# Substitutions in a minibinder for bacterial L-threonylcarbamoyladenylate synthase

Target: MKNNALNINSSVEWLNAGKILAHPTESIWGLGCDALNEEAVNLIFKIKKRDKKKNFILLVKSLESFEKYLEEINTEDKTFLNKHWPGPYTFLIKYNEKLPTHLKNASGKIAIRVSNHLPIKLLFESFSGFMVSTSANISGDENINNPNHIMNYFEYEEMAYYDEILGDNKSPSTIIDLESRAIIRE

Starting binder: NSSLEDFLEDLAERVGDGEALESEDELRKRFEAVRKADKGLDDDDILDAAEALDLIIAQAKKLAQ

The two are predicted to dock like this:
Amino acid sequence: MKNNALNINSSVEWLNAGKILAHPTESIWGLGCDALNEEAVNLIFKIKKRDKKKNFILLVKSLESFEKYLEEINTEDKTFLNKHWPGPYTFLIKYNEKLPTHLKNASGKIAIRVSNHLPIKLLFESFSGFMVSTSANISGDENINNPNHIMNYFEYEEMAYYDEILGDNKSPSTIIDLESRAIIRE
Amino acid sequence: NSSLEDFLEDLAERVGDGEALESEDELRKRFEAVRKADKGLDDDDILDAAEALDLIIAQAKKLAQ
Repeated sequence: MKNNALNINSSVEWLNAGKILAHPTESIWGLGCDALNEEAVNLIFKIKKRDKKKNFILLVKSLESFEKYLEEINTEDKTFLNKHWPGPYTFLIKYNEKLPTHLKNASGKIAIRVSNHLPIKLLFESFSGFMVSTSANISGDENINNPNHIMNYFEYEEMAYYDEILGDNKSPSTIIDLESRAIIRE
Repeated sequence: NSSLEDFLEDLAERVGDGEALESEDELRKRFEAVRKADKGLDDDDILDAAEALDLIIAQAKKLAQ
């Protein structure tokens, strides 16, 4: 019998192998992979039938862990980020030339969250990379919030899930543009 | 077509026709208001729309110079 339910250590090994991991977030299940693995990132978007539009959220351990890829953040903006992170807040932040090309987009901004969801925090204590996070659906369809349904929904057999629970949030994270302070989603 | 798609298409047409747009702050407030009314949008859809709005605003600013 195939065991697709992974604990922390097996999930980290799975991510490091460039494979797709279904994972619980604050409110919904997502699909993730090692963001620095271009093949894994391309595979996620192929499976989701979004190979032409590559906008997604990155989950990172901390601002400091990712900051080298970002335009310099002034003191006011850093204070603002630190008041919301860790937390259910995703920020659009301008990236710099060091960001790997496969993660770049037309806006020049990348969506980042430092999650306060305990299973995700624990995952990042052992996983040293960054995790692409996108909704566990095909574009236009409803989110799938059952890991066994996720495993059967996508036409891709090399998928496993981080065997943890969703967080307490009733809705997905708030999305804010850091520079303009505009609310993209509340 | 979702309401958010219609909003963005309208803005793109107005810019393409040479029309002046509202201020950036007003456009971003309208974006969130329309997004809130649009059921079933996932993270990916919202991020795609946010990118499109950024590009429209940049084009409008360029044409106003």

All structures and outcomes here come from computational prediction, and real binding may differ.

## Step 1: p.Asp44Tyr

Q: Binder Asp44, in helix 3, forms salt bridges with target Lys48 and Arg50 and a hydrogen bond with Thr134. Does p.Asp44Tyr enhance binding?

A: No, predicted binding falls sharply. Tyrosine packs against target Arg50, Phe56, Thr134 and Ser135, but this probably cannot repay the lost salt bridges. The starting binder remains the working design.

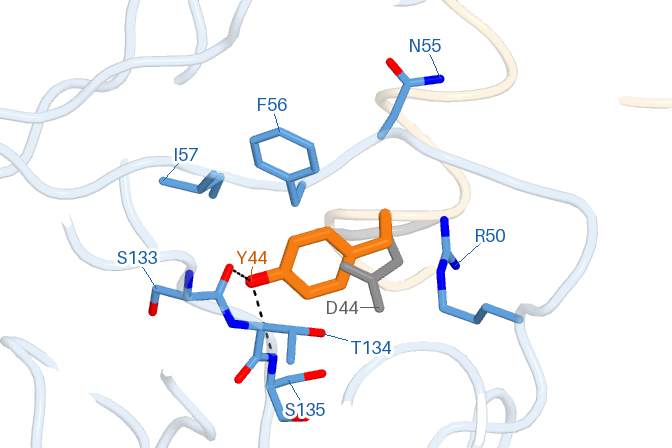
Binder p.Asp44Tyr near target Arg50, Phe56 and Thr134, with the old side chain gray, the new one orange and target residues blue. Each close-up shows one of several predicted models, with close polar atoms joined by dashes; a bond that most other predictions lack is treated as absent in the text.

## Step 2: p.Asp43Tyr

Q: Binder Asp43 rests against target Ile57 and pairs with Arg185. Would p.Asp43Tyr make the complex more or less stable?

A: Much less stable, by prediction, so it is dropped. The variant has no reliable pose, though lost charge and added bulk are plausible causes.

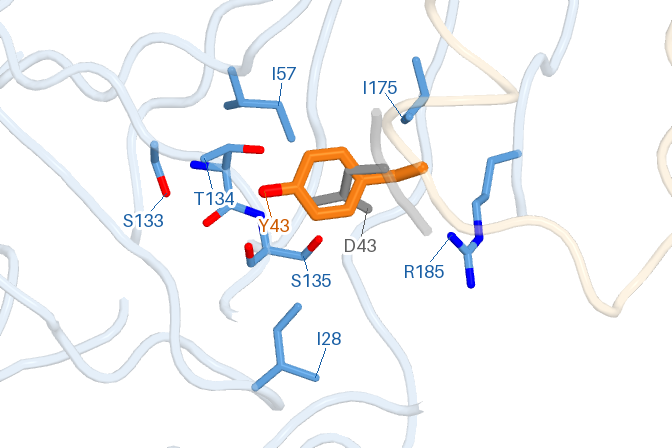
Binder p.Asp43Tyr near target Ile57 and Arg185.

## Step 3: p.Lys36Glu + p.Leu47Asp

Q: Binder Lys36, in helix 2, pairs with target Glu186, while Leu47, in helix 3, contacts target Asn55, Phe56 and Ala111. Could p.Lys36Glu + p.Leu47Asp boost affinity?

A: No, expected affinity plunges, and both are discarded. The binder cannot be placed with confidence. Charge repulsion at position 36 or a charge in the greasy site at 47 could be responsible.

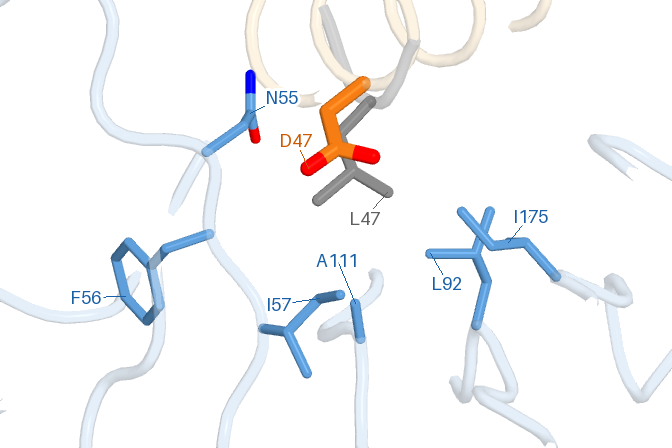
Binder p.Leu47Asp, laid onto the earlier design's pose, near target Phe56 and Ala111.

## Step 4: p.Asp42Glu

Q: Binder Asp42, in a loop, only grazes target Ser135, Asn137 and Arg185. Is p.Asp42Glu predicted to strengthen or weaken binding?

A: Neither; predicted binding stays about the same, so aspartate remains. Glutamate reaches target Lys48 for a salt bridge and hydrogen-bonds to Ser135 and Asn137. Ordering a longer side chain may cost what these bonds earn.

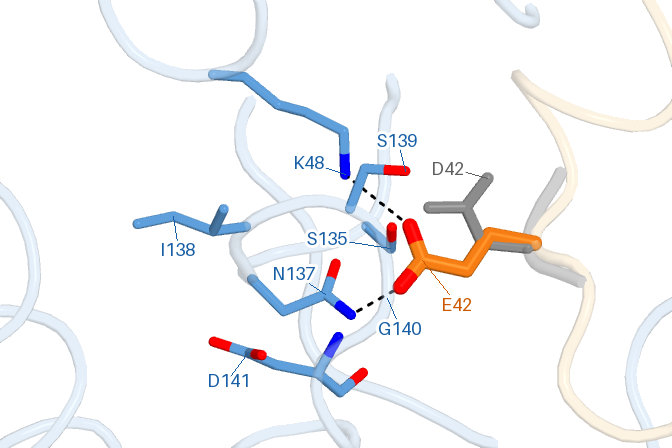
Binder p.Asp42Glu near target Lys48, Ser135 and Asn137.

## Step 5: p.Leu47Ile

Q: Binder Leu47 lies against target Asn55, Phe56 and Ala111. Does p.Leu47Ile enhance binding?

A: No, it reduces predicted binding, and leucine stays. Isoleucine touches target Ile57, Leu92 and Ile175 instead, while binder Arg28 and Phe31 lose their hold on target Ala182 and Ile184. Branching closer to the backbone may shift how the binder sits.

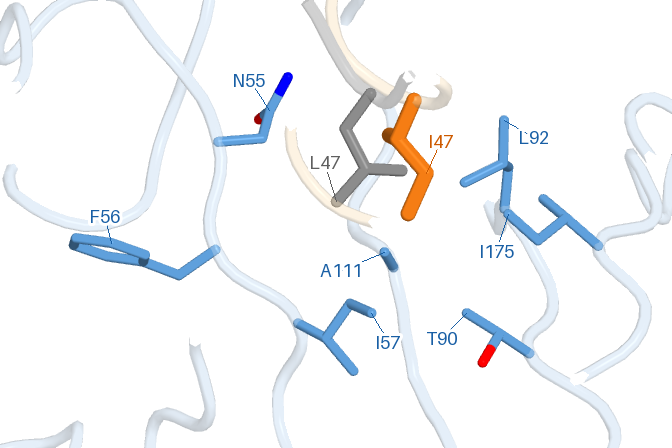
Binder p.Leu47Ile near target Ile57, Leu92 and Ile175.

## Step 6: p.Leu55Lys

Q: Binder Leu55, in helix 3, covers target Ala106. Would p.Leu55Lys make the complex more or less stable?

A: Less stable in the model, so it is rejected. Lysine still touches that alanine, but binder Glu51 loses its hydrogen bond to the target's Ser107 backbone. A nonpolar partner probably suits this spot better.

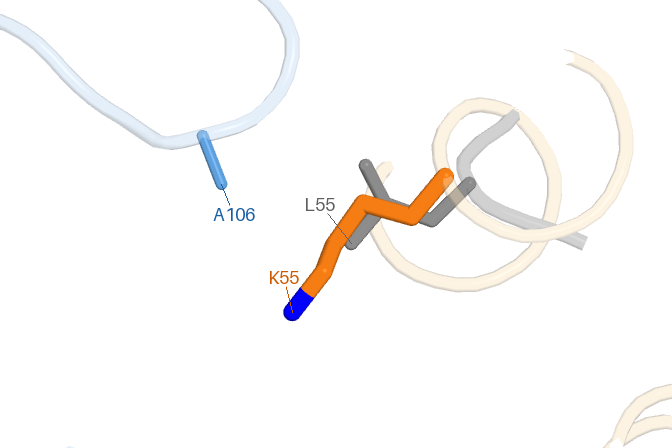
Binder p.Leu55Lys near target Ala106.

## Step 7: p.Leu47Met + p.Asp48Glu

Q: Binder Leu47 meets target Asn55, Phe56 and Ala111, and binder Asp48 bonds with target Arg50 and Asn55 while touching Lys53. Could p.Leu47Met + p.Asp48Glu boost affinity?

A: No, computed affinity drops steeply, and neither is kept. No dependable pose emerges. Both substitutions preserve chemical character, so shape may matter, but their effects cannot be separated.

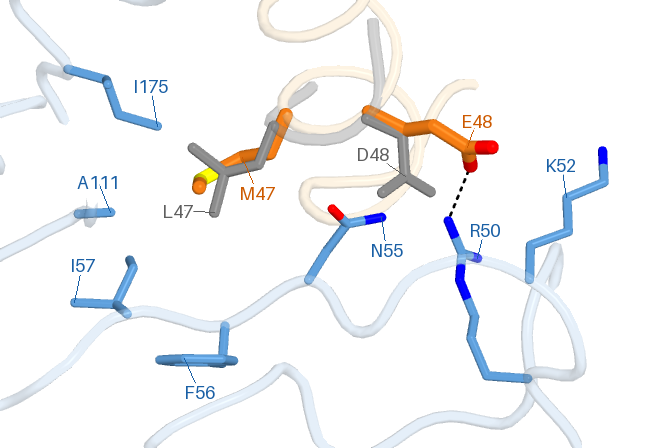
Binder p.Leu47Met + p.Asp48Glu near target Arg50, Asn55 and Phe56.

## Step 8: p.Asp48Ser + p.Glu51Arg

Q: Binder Asp48 pairs with target Arg50, and binder Glu51 hydrogen-bonds to target Asn55 and the backbone of Ala106 and Ser107. Is p.Asp48Ser + p.Glu51Arg predicted to strengthen or weaken binding?

A: Predicted to weaken it greatly, so both go. Serine hardly reaches the target, and arginine hydrogen-bonds to target Asn55 and Asn105. Together they remove two acids and add a base, probably a poor match for this positive surface.

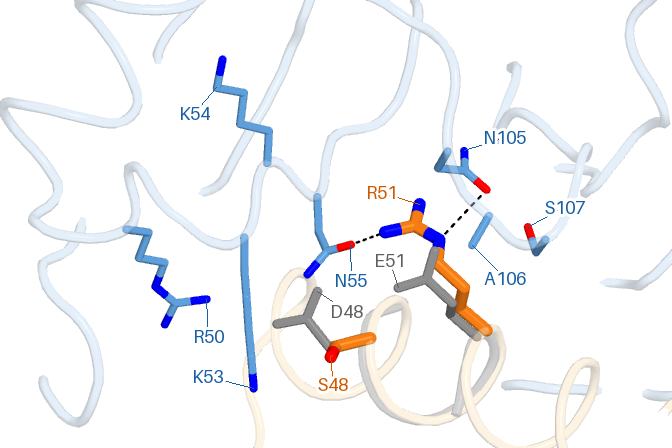
Binder p.Asp48Ser + p.Glu51Arg near target Arg50, Asn55 and Asn105.

## Step 9: p.Glu51Lys + p.Asp54Pro

Q: Binder Glu51 bonds with target Asn55, Ala106 and Ser107, and binder Asp54 pairs with target Lys109 near Asp177. Does p.Glu51Lys + p.Asp54Pro enhance binding?

A: No, modelled binding is far weaker, and the pair is dropped. The pose is uncertain. Charge reversal, the lost salt bridge or proline distorting helix 3 could each contribute.

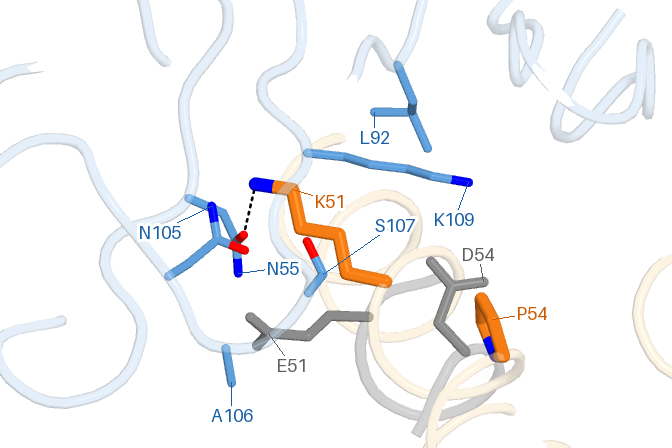
Binder p.Glu51Lys + p.Asp54Pro near target Asn55, Ser107 and Lys109.

## Step 10: p.Glu32Trp

Q: Binder Glu32, in helix 2, touches target Ile183 and sits near the like-charged Glu186. Would p.Glu32Trp make the complex more or less stable?

A: Less stable, by prediction, and it is set aside. Tryptophan removes the repulsion and packs against both target residues, so the contacts do not explain the loss.

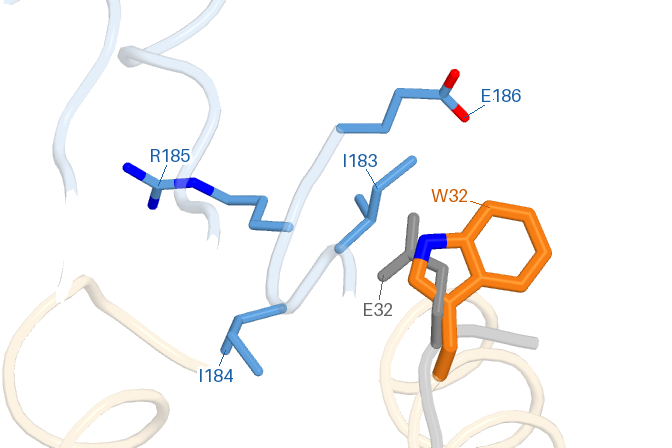
Binder p.Glu32Trp near target Ile183 and Glu186.

## Step 11: p.Arg35Trp

Q: Binder Arg35, in helix 2, leans on target Arg185. Could p.Arg35Trp boost affinity?

A: No, expected affinity falls a long way, so it is discarded. Tryptophan spreads over target Ile184, Arg185 and Glu186 and hydrogen-bonds to the Ile184 backbone. However, binder Arg28 and Phe31 lose their packing, suggesting that the ring displaces helix 2.

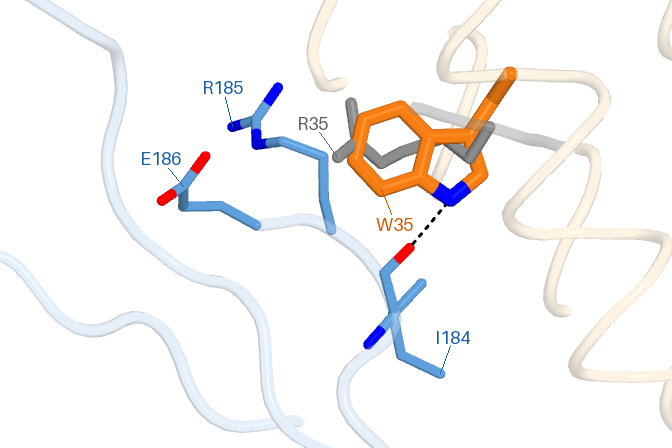
Binder p.Arg35Trp near target Ile184, Arg185 and Glu186.

## Step 12: p.Asp43Met + p.Ala50Ile

Q: Binder Asp43 touches target Ile57 and pairs with Arg185, while binder Ala50 just brushes target Leu92 and Ile184. Is p.Asp43Met + p.Ala50Ile predicted to strengthen or weaken binding?

A: Predicted to weaken it, so neither stays. Both new side chains add nonpolar packing, including against target Ile175. The salt bridges from binder position 43 to target Arg185 and from binder Asp44 to target Arg50 vanish, perhaps outweighing that gain.

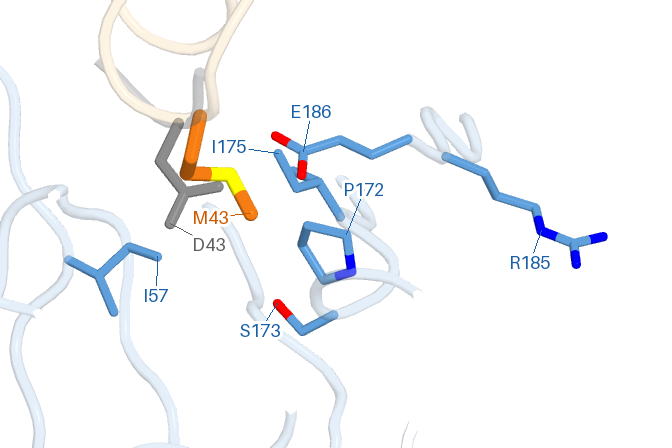
Binder p.Asp43Met near target Ile57, Ile175 and Arg185.

## Step 13: p.Arg35Gln + p.Leu63Gln

Q: Binder Arg35 lies against target Arg185, while binder Leu63, near the end of helix 3, has no lasting target contact. Does p.Arg35Gln + p.Leu63Gln enhance binding?

A: Yes, it enhances predicted binding, and both enter the working design. Binder Gln35 keeps the packing and hydrogen-bonds to the target's Ile184 backbone, while Gln63 still makes no steady contact. Removing a positive charge beside target Arg185 may help, but neither substitution is tested alone.

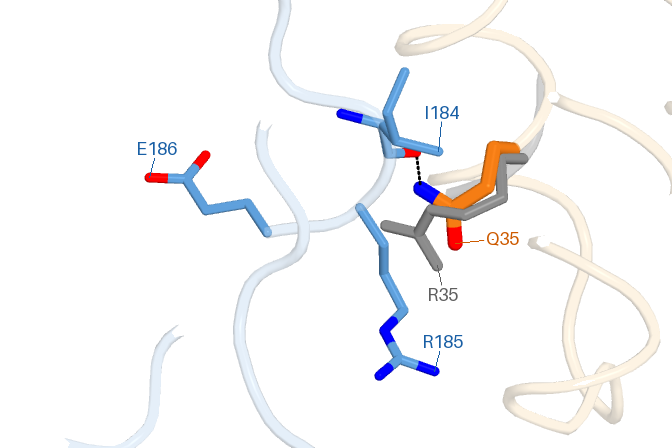
Binder p.Arg35Gln near target Ile184 and Arg185.

## Step 14: p.Glu32His

Q: Binder Glu32 rests on target Ile183, close to the negative Glu186. Would p.Glu32His make the complex more or less stable?

A: More stable in the model, so it joins the working design. Histidine packs against both target residues and hydrogen-bonds to Glu186, and binder Glu51 gains a salt bridge with target Lys54. Tryptophan also removed the repulsion, so histidine's smaller size and hydrogen bond may be the difference.

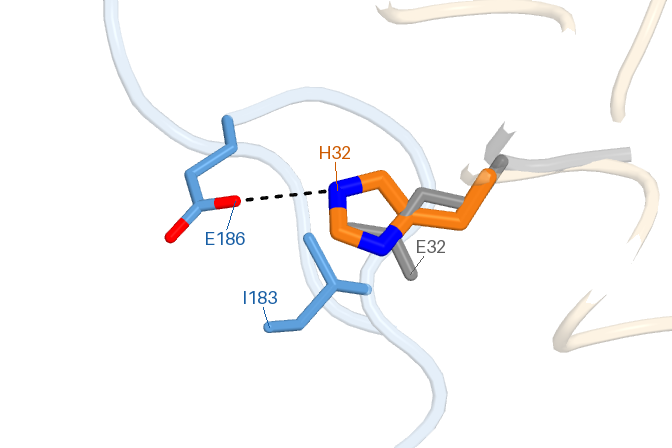
Binder p.Glu32His near target Ile183 and Glu186.

## Step 15: p.Asp44Ser

Q: Binder Asp44 pairs with target Lys48 and Arg50 and hydrogen-bonds to Thr134. Could p.Asp44Ser boost affinity?

A: No, computed affinity drops heavily, and aspartate stays. Serine keeps the bond to target Thr134, and binder Asp42 and Asp45 take up salt bridges, apparently without compensating. With both a large and a small neutral replacement faring badly, charge at this exact position seems important.

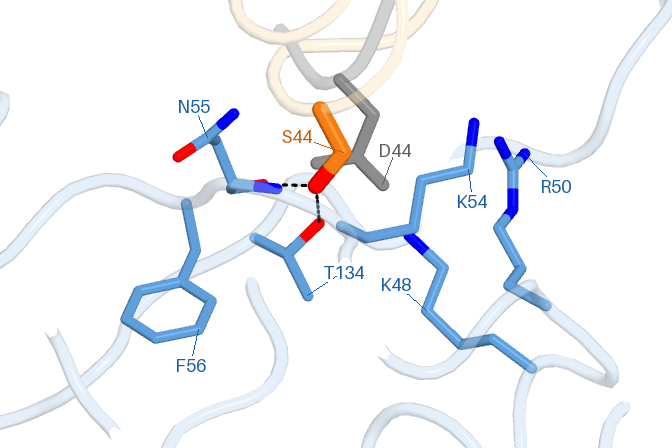
Binder p.Asp44Ser near target Lys48, Arg50 and Thr134.

## Step 16: p.Gln35Val

Q: Binder Gln35 sits against target Arg185. Is p.Gln35Val predicted to strengthen or weaken binding?

A: Neither; predicted binding is about level, and glutamine remains. Valine keeps the same packing, suggesting that a modest, uncharged side chain suffices without a hydrogen bond.

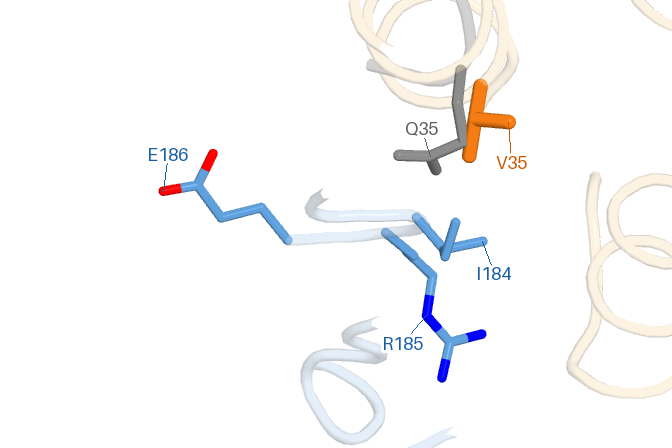
Binder p.Gln35Val near target Ile184 and Arg185.

## Step 17: p.Gln35Arg + p.Ala50Leu

Q: Binder Gln35 contacts target Arg185, and binder Ala50 skims target Leu92 and Ile184. Does p.Gln35Arg + p.Ala50Leu enhance binding?

A: No, it greatly reduces predicted binding, and both are dropped. Arginine shifts onto target Ile184, leucine makes only faint contact, and binder Arg28 and Phe31 lose their packing. The restored charge or the extra bulk at position 50 could be responsible.

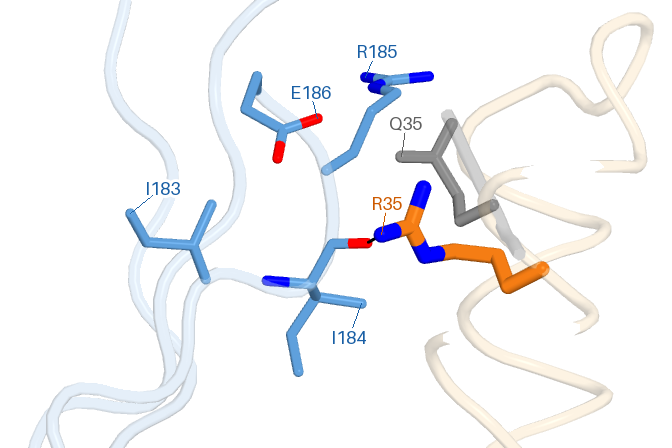
Binder p.Gln35Arg near target Ile184 and Arg185.

## The final design

The best design carries p.Glu32His + p.Arg35Gln + p.Leu63Gln. Its interface is confidently modelled, and its predicted binding is far better than the starting binder's.

Final binder: NSSLEDFLEDLAERVGDGEALESEDELRKRFHAVQKADKGLDDDDILDAAEALDLIIAQAKKQAQ

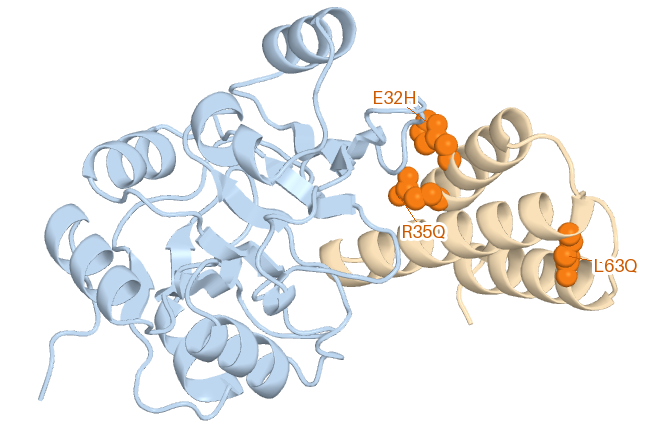
The final complex, with the target pale blue, the binder pale orange and the substituted side chains as orange spheres.

## What this target wants

The predictions favor an acidic helix 3 facing the target's basic residues. Binder Asp44, between target Lys48 and Arg50, is the clearest case, followed by Asp43 against target Arg185. Binder Asp48, Glu51 and Asp54 also form salt bridges, though they are only tested in paired substitutions. Among these acids, leucine is favored at binder position 47, against target Phe56 and Ala111, and at 55, over target Ala106.

On helix 2, the predictions favor histidine at 32 beside target Glu186, and a modest neutral residue such as glutamine or valine at 35. The best design also keeps binder Arg28 and Phe31 on target Ala182 and Ile184, and binder Lys36 paired with target Glu186.

The predictions discourage tryptophan at binder positions 32 and 35, trading helix 3 acids for neutral or basic residues, and, more tentatively, enlarging Ala50. Extra contacts alone are a poor guide, since several variants gain them and still lose predicted affinity.